# Shaping a nanobody against a spore coat protein

Target, a spore coat protein from Bacillaceae (possibly a single domain): MERLPAIDLGLMSEHLAAHEGELCKLNMYFAIANSSQLKNILKLQSNVMYAHVLVMLALINPYHQQPVKLPSMDNTHSDQNVKHSTATKNDKWIATEAHTSAKSMANDNFISALMMQDQHVRDIHVEMALQQLKIQENYEDFLKNMGWTFVPYTTSEEQLNTYYHFQQLFNR

Starting nanobody: QLQLVESGGGLVQAGGSLRLSCTASGSSDLMGWFRQGPGKEREFVAYILLLFPFTYYADSVKGRFTISRDNAKNTLYLQMNSLKSEDTAVYYCAAADVLTIRKKVWGKGTRVTVSS

The site combines a helical surface of the target, including Leu26, Phe30, Lys43, Asn47, Tyr50 and Leu54, with loop residues between Asn61 and Thr76. All structures and binding effects here are computed, not measured.

Each trial modifies the incumbent, the best design so far, and is compared with it. Substitutions are always in the binder, and numbering is sequential along each chain, not by an antibody scheme.

## The binder's CDR loops

Trial 1. Ser27 in CDR1 and Pro53 in CDR2 have no assignable contacts, because the starting design cannot be placed reliably on the target. True or false: Ser27Ala with Pro53Ile would boost predicted affinity.

Result: False; predicted affinity goes down, and the starting design stays. The variant's placement is also uncertain, so contacts offer no explanation.

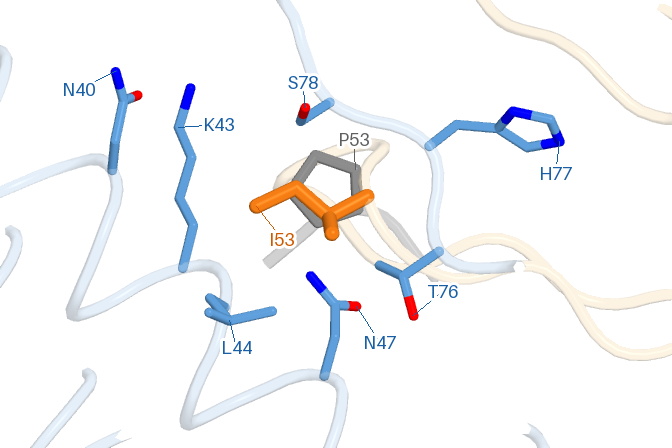
Pro53Ile near target Lys43, Leu44 and Asn47, with the old binder laid onto the new pose (old side chain gray, new orange, target residues blue). These views use one predicted model apiece and draw its polar contacts as dashes; the description keeps to bonds found in a majority of the models.

Trial 2. Tyr47Trp, Leu50Phe, Leu51Thr and Pro53Thr alter residues in and beside CDR2 that have no established partners. How would you characterise their impact on the bound state?

Result: The modelled bound state is destabilised, and the set is dropped. Two larger aromatics and two threonines yield no dependable pose to interpret.

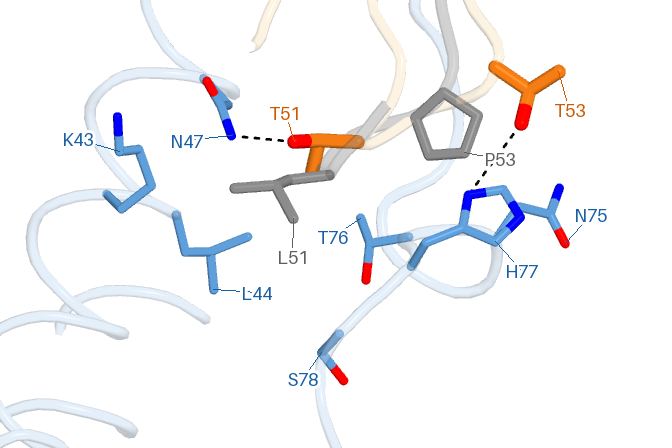
Leu51Thr and Pro53Thr near target Lys43, Asn47 and Thr76.

Trial 3. What do Leu50Ile, Phe52Ile and Pro53Asp in CDR2, plus Leu99Ile in CDR3, do to affinity? The original residues' contacts are unknown.

Result: Nothing meaningful; predicted affinity holds steady and the incumbent stays. Placement remains unresolved, and the substitutions could be individually neutral or cancel out.

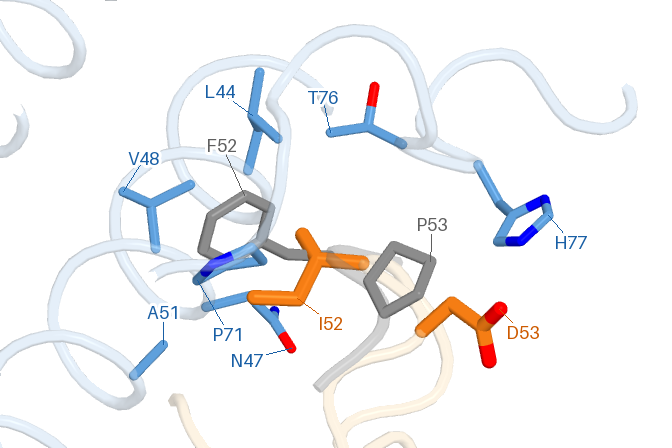
Phe52Ile and Pro53Asp near target Asn47, Val48 and Pro71.

Trial 4. Leu51Ser and Phe52Val shrink two hydrophobic CDR2 residues whose partners are undefined. Is this variant predicted to bind more strongly?

Result: No, it is predicted to bind more weakly and is set aside. Lost hydrophobic surface might matter, but no reliable structure supports that inference.

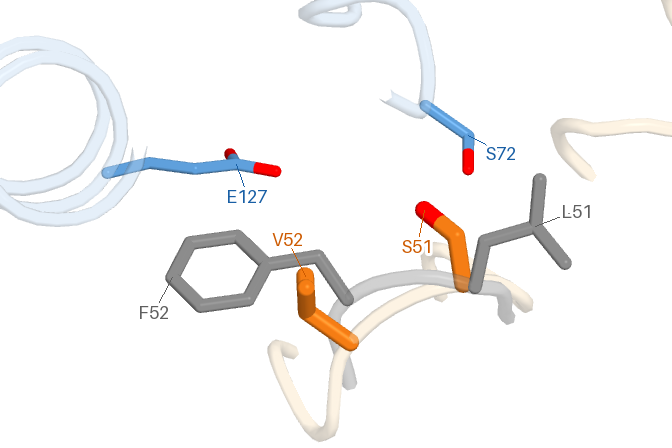
Leu51Ser and Phe52Val near target Ser72 and Glu127, with the old binder laid onto the new pose.

Trial 5. Neither Pro53 nor CDR3's Ile101 has a known contact. True or false: Pro53Lys with Ile101Val would boost affinity.

Result: False; computed affinity falls, and neither is kept. Proline restricts a loop's backbone, but with the complex still uncertain, its removal cannot be singled out.

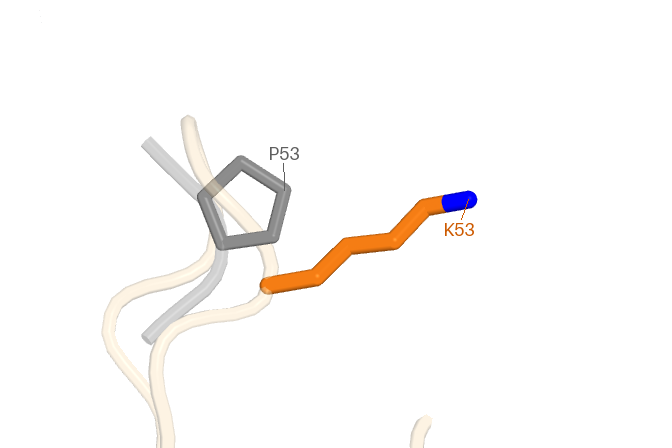
Pro53Lys, with the old binder laid onto the new pose and no target residue close enough to draw.

Trial 6. Phe52Ile replaces a CDR2 ring and Val98Ile enlarges a CDR3 side chain, both without defined partners. How would you characterise their impact on the bound state?

Result: The predicted bound state is about as stable as before and still poorly defined. The incumbent stays.

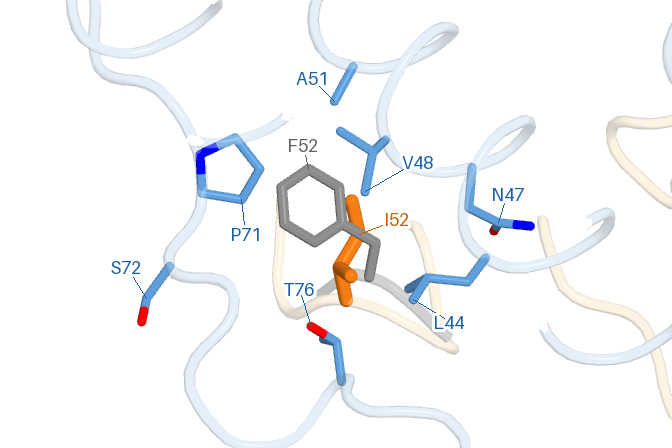
Phe52Ile near target Val48, Ala51 and Pro71.

Trial 7. Ser27Glu, Phe52Leu, Phe54Val and Leu99Ser span all three CDRs, at positions with unresolved contacts. What do they do to affinity?

Result: They lower predicted affinity and are discarded. Trimming hydrophobic side chains may contribute, though there is no trustworthy pose to check.

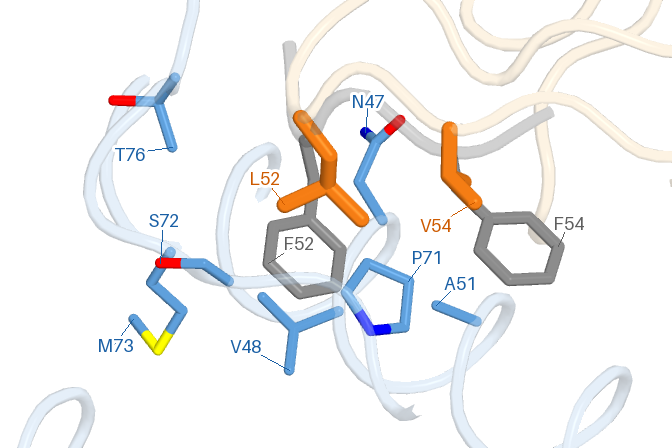
Phe52Leu and Phe54Val near target Val48, Pro71 and Met73.

Trial 8. Ser27Gly, Phe54Ser, Leu99Gln and Thr100Gln also replace residues with no assigned partners. Is this variant predicted to bind more strongly?

Result: No, weaker binding is expected, and the starting design remains. As in trial 7, positions 54 and 99 lose nonpolar surface, a possible cause that the uncertain placement cannot confirm.

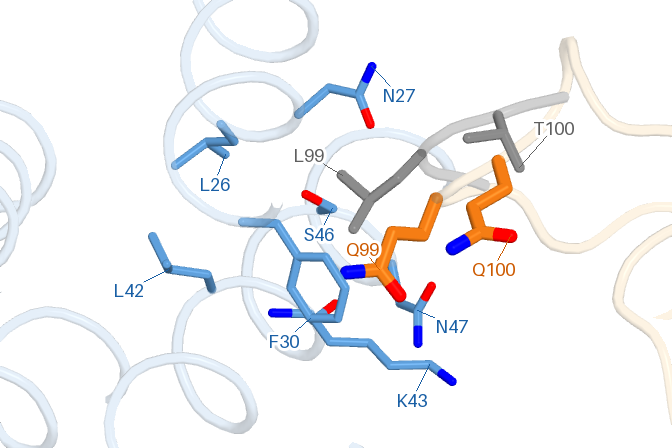
Leu99Gln and Thr100Gln near target Leu26, Asn27 and Phe30.

## CDR3 and the target helices

Trial 9. Leu99Ile moves a side-chain branch and Thr100Asp adds a negative charge; neither old residue has established contacts. True or false: the pair would boost affinity.

Result: True, predicted affinity goes up, and this variant becomes the incumbent. In a now credible pose, Ile99 rests against target Leu26, Asn27 and Phe30, with a backbone hydrogen bond to Asn27. Asp100 only grazes target Asn27. Isoleucine plausibly suits this largely nonpolar patch, but it also appears in trial 3 without a gain, so neither substitution earns sole credit.

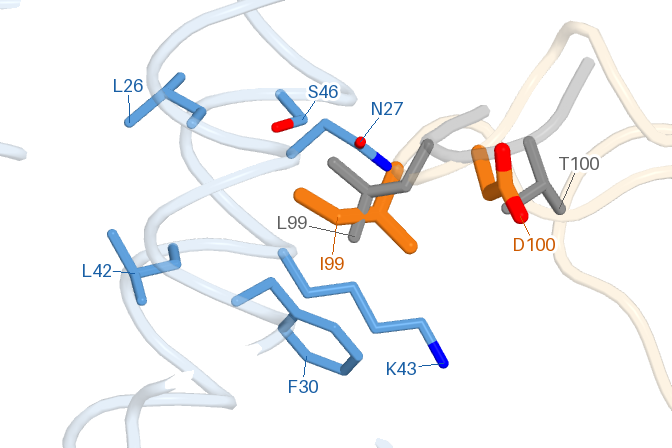
Leu99Ile and Thr100Asp near target Leu26, Asn27 and Phe30.

Trial 10. CDR3's Asp97 makes no consistent contact with the target. How would you characterise the impact of Asp97Glu on the bound state?

Result: The modelled bound state is greatly stabilised, and Glu97 is carried forward. It forms a salt bridge with target Lys43, probably because its extra methylene brings the carboxylate within reach. The wider interface shifts too: binder Leu30 and Tyr47 meet target Tyr50, and binder Phe54 meets target Ala51. Binder Tyr47 and Tyr56 leave target Leu54 and Ala58, respectively.

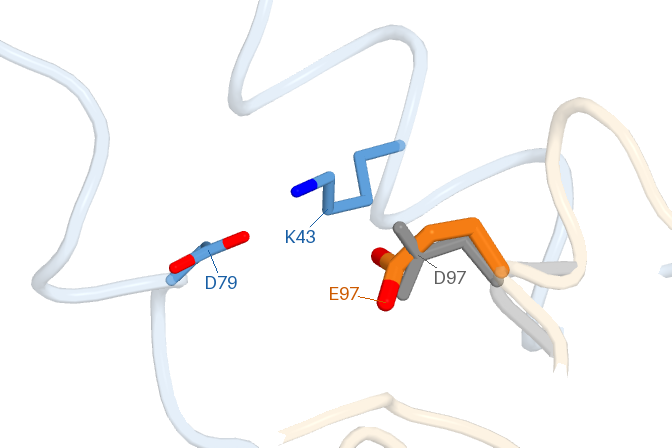
Asp97Glu near target Lys43 and Asp79.

## CDR2, its flanking strands and CDR3

Trial 11. Binder Tyr56, just past the CDR2 loop, lies against target Leu54. What does Tyr56Asn do to affinity?

Result: It lowers predicted affinity sharply, so Tyr56 stays. The variant can no longer be placed reliably. Lost packing may contribute in this background, but one replacement does not establish that a ring is required.

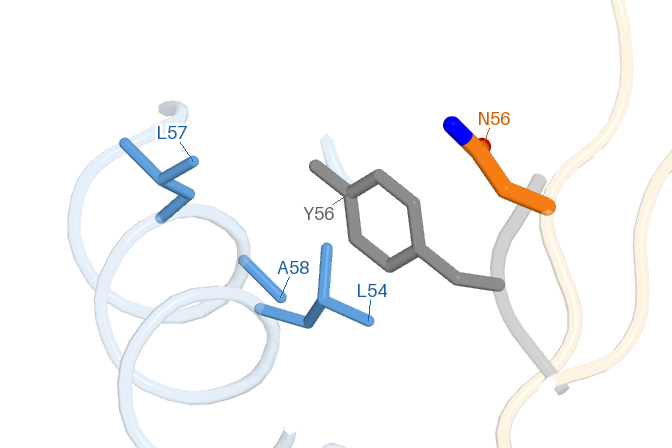
Tyr56Asn near target Leu54, Leu57 and Ala58.

Trial 12. The substitutions are Tyr47Arg, Phe52Ile, Tyr56Asp and Ile101Leu. Beforehand, Tyr47 and Ile101 touch target Tyr50, Tyr56 touches target Leu54, and Phe52 sits among target Asn47, Val48, Ala51, Pro71 and Met73. Is the variant predicted to bind more strongly?

Result: Yes, stronger binding is predicted, and all four enter the incumbent. Arg47 hydrogen-bonds to target Tyr50 and leans on Leu54, as suits a long side chain with a polar tip. Ile52 trades target Ala51 for Thr76, while Asp56 and Leu101 keep their predecessors' partners. Binder Leu51, Phe54 and Lys62 lose packing with target Lys43, Ala51 and Gln66, respectively. The new hydrogen bond may help, but this trial does not isolate it.

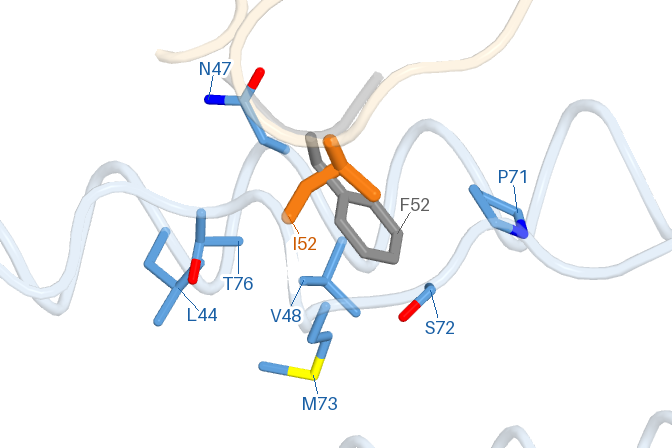
Phe52Ile near target Val48, Pro71, Met73 and Thr76.

Trial 13. Binder Arg47 engages target Tyr50 and Leu54, and Phe54 touches target Leu54, Val55 and Pro71. Asp100 now rests on target Asn27, while Arg102 has no regular partner. True or false: Arg47Tyr, Phe54Tyr, Asp100Ser and Arg102Ser together would boost affinity.

Result: False; predicted affinity drops steeply, and the incumbent stands. Tyr47 keeps target Leu54 but lacks the bond to Tyr50, Tyr54 retains its position's contacts, and Ser100 only brushes target Asn27. Ser102 remains unengaged. Binder Asp29 gains contact with target Lys43, but Leu30 leaves target Tyr50, and Asp59 and Lys62 lose hydrogen bonds to target Asn61 and His64. The missing hydrogen bonds are a plausible cause, though no single substitution can be blamed.

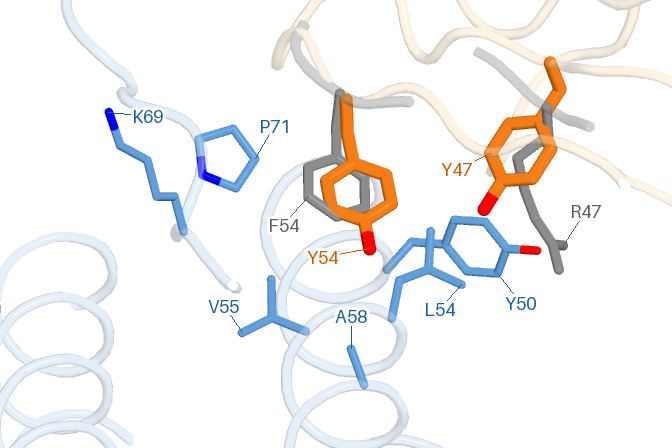
Phe54Tyr and Arg47Tyr near target Tyr50, Leu54, Val55 and Pro71.

Trial 14. Binder Leu49 contacts target Tyr50 and Ala51, and Val98 contacts target Ser46, Asn47 and Tyr50. Phe54 and Asp56 share target Leu54, with Phe54 also reaching target Val55 and Pro71. How would you characterise the impact of Leu49Met, Phe54Val, Asp56Ala and Val98Leu on the bound state?

Result: The modelled bound state is severely destabilised, and the set is rejected. No convincing pose survives. Reshaping four packing residues at once may spoil the fit against the helix, but their separate effects are unknown.

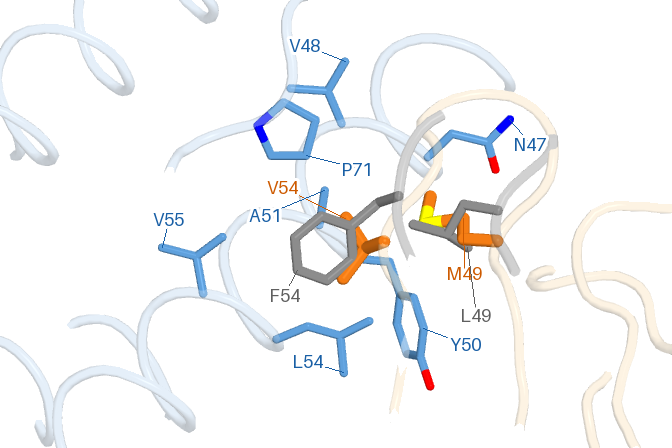
Leu49Met and Phe54Val near target Tyr50, Ala51, Leu54 and Val55.

Trial 15. Binder Asp56 sits against target Leu54. What does restoring the earlier residue, Asp56Tyr, do to affinity?

Result: It lowers predicted affinity, so Asp56 stays. Tyr56 still touches target Leu54, and binder Lys62 regains target Gln66, so contacts do not explain the decline. Aspartate might complement the binder's positive Arg47, which is absent when asparagine fares poorly in trial 11, but that is conjecture.

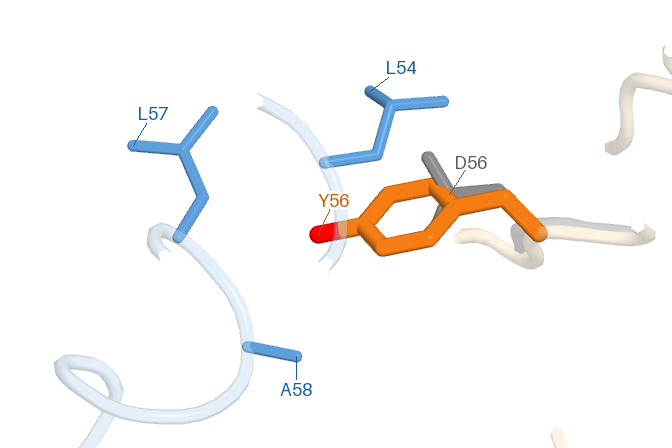
Asp56Tyr near target Leu54, Leu57 and Ala58.

## The whole interface

The best design comes from trial 12 and carries Tyr47Arg, Phe52Ile, Tyr56Asp, Asp97Glu, Leu99Ile, Thr100Asp and Ile101Leu. Its interface is confidently modelled, and its predicted binding is far better than the starting design's.

Final nanobody: QLQLVESGGGLVQAGGSLRLSCTASGSSDLMGWFRQGPGKEREFVARILLLIPFTDYADSVKGRFTISRDNAKNTLYLQMNSLKSEDTAVYYCAAAEVIDLRKKVWGKGTRVTVSS

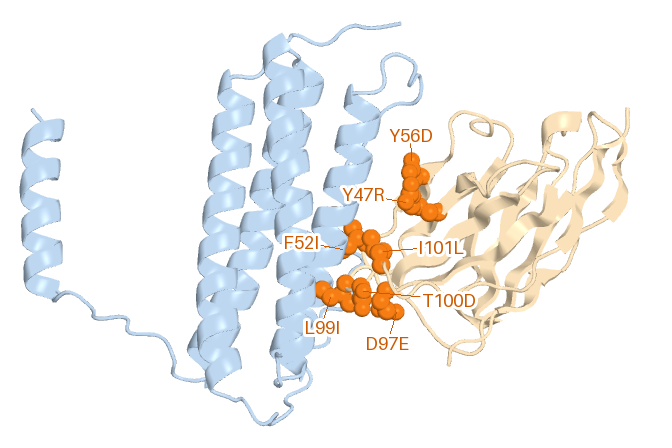
The final complex, with the target pale blue, the binder pale orange and side chains that differ from the start as orange spheres.

In CDR3, the predictions favor an acid long enough to reach target Lys43; Glu97 is the clearest individual gain. They also favor hydrophobic Ile99 against target Leu26 and Phe30, together with Asp100 beside target Asn27.

Around target Tyr50, the favored design places aliphatic Leu30, Leu49, Val98 and Leu101, with Arg47 supplying a hydrogen bond. Hydrophobic Ile52 and Phe54 bridge the target's helix and its Pro71 loop. Polar Asp29, Asp59 and Lys62 hydrogen-bond to target Asn47, Asn61 and His64, respectively. These roles rest on modelled contacts and grouped substitutions rather than individual tests.

At binder position 56, the predictions favor aspartate over tyrosine in the final background and strongly disfavor asparagine in the earlier one. They also argue against shortening Glu97, making position 99 polar or replacing Phe54, although the latter two changes are only tested alongside others.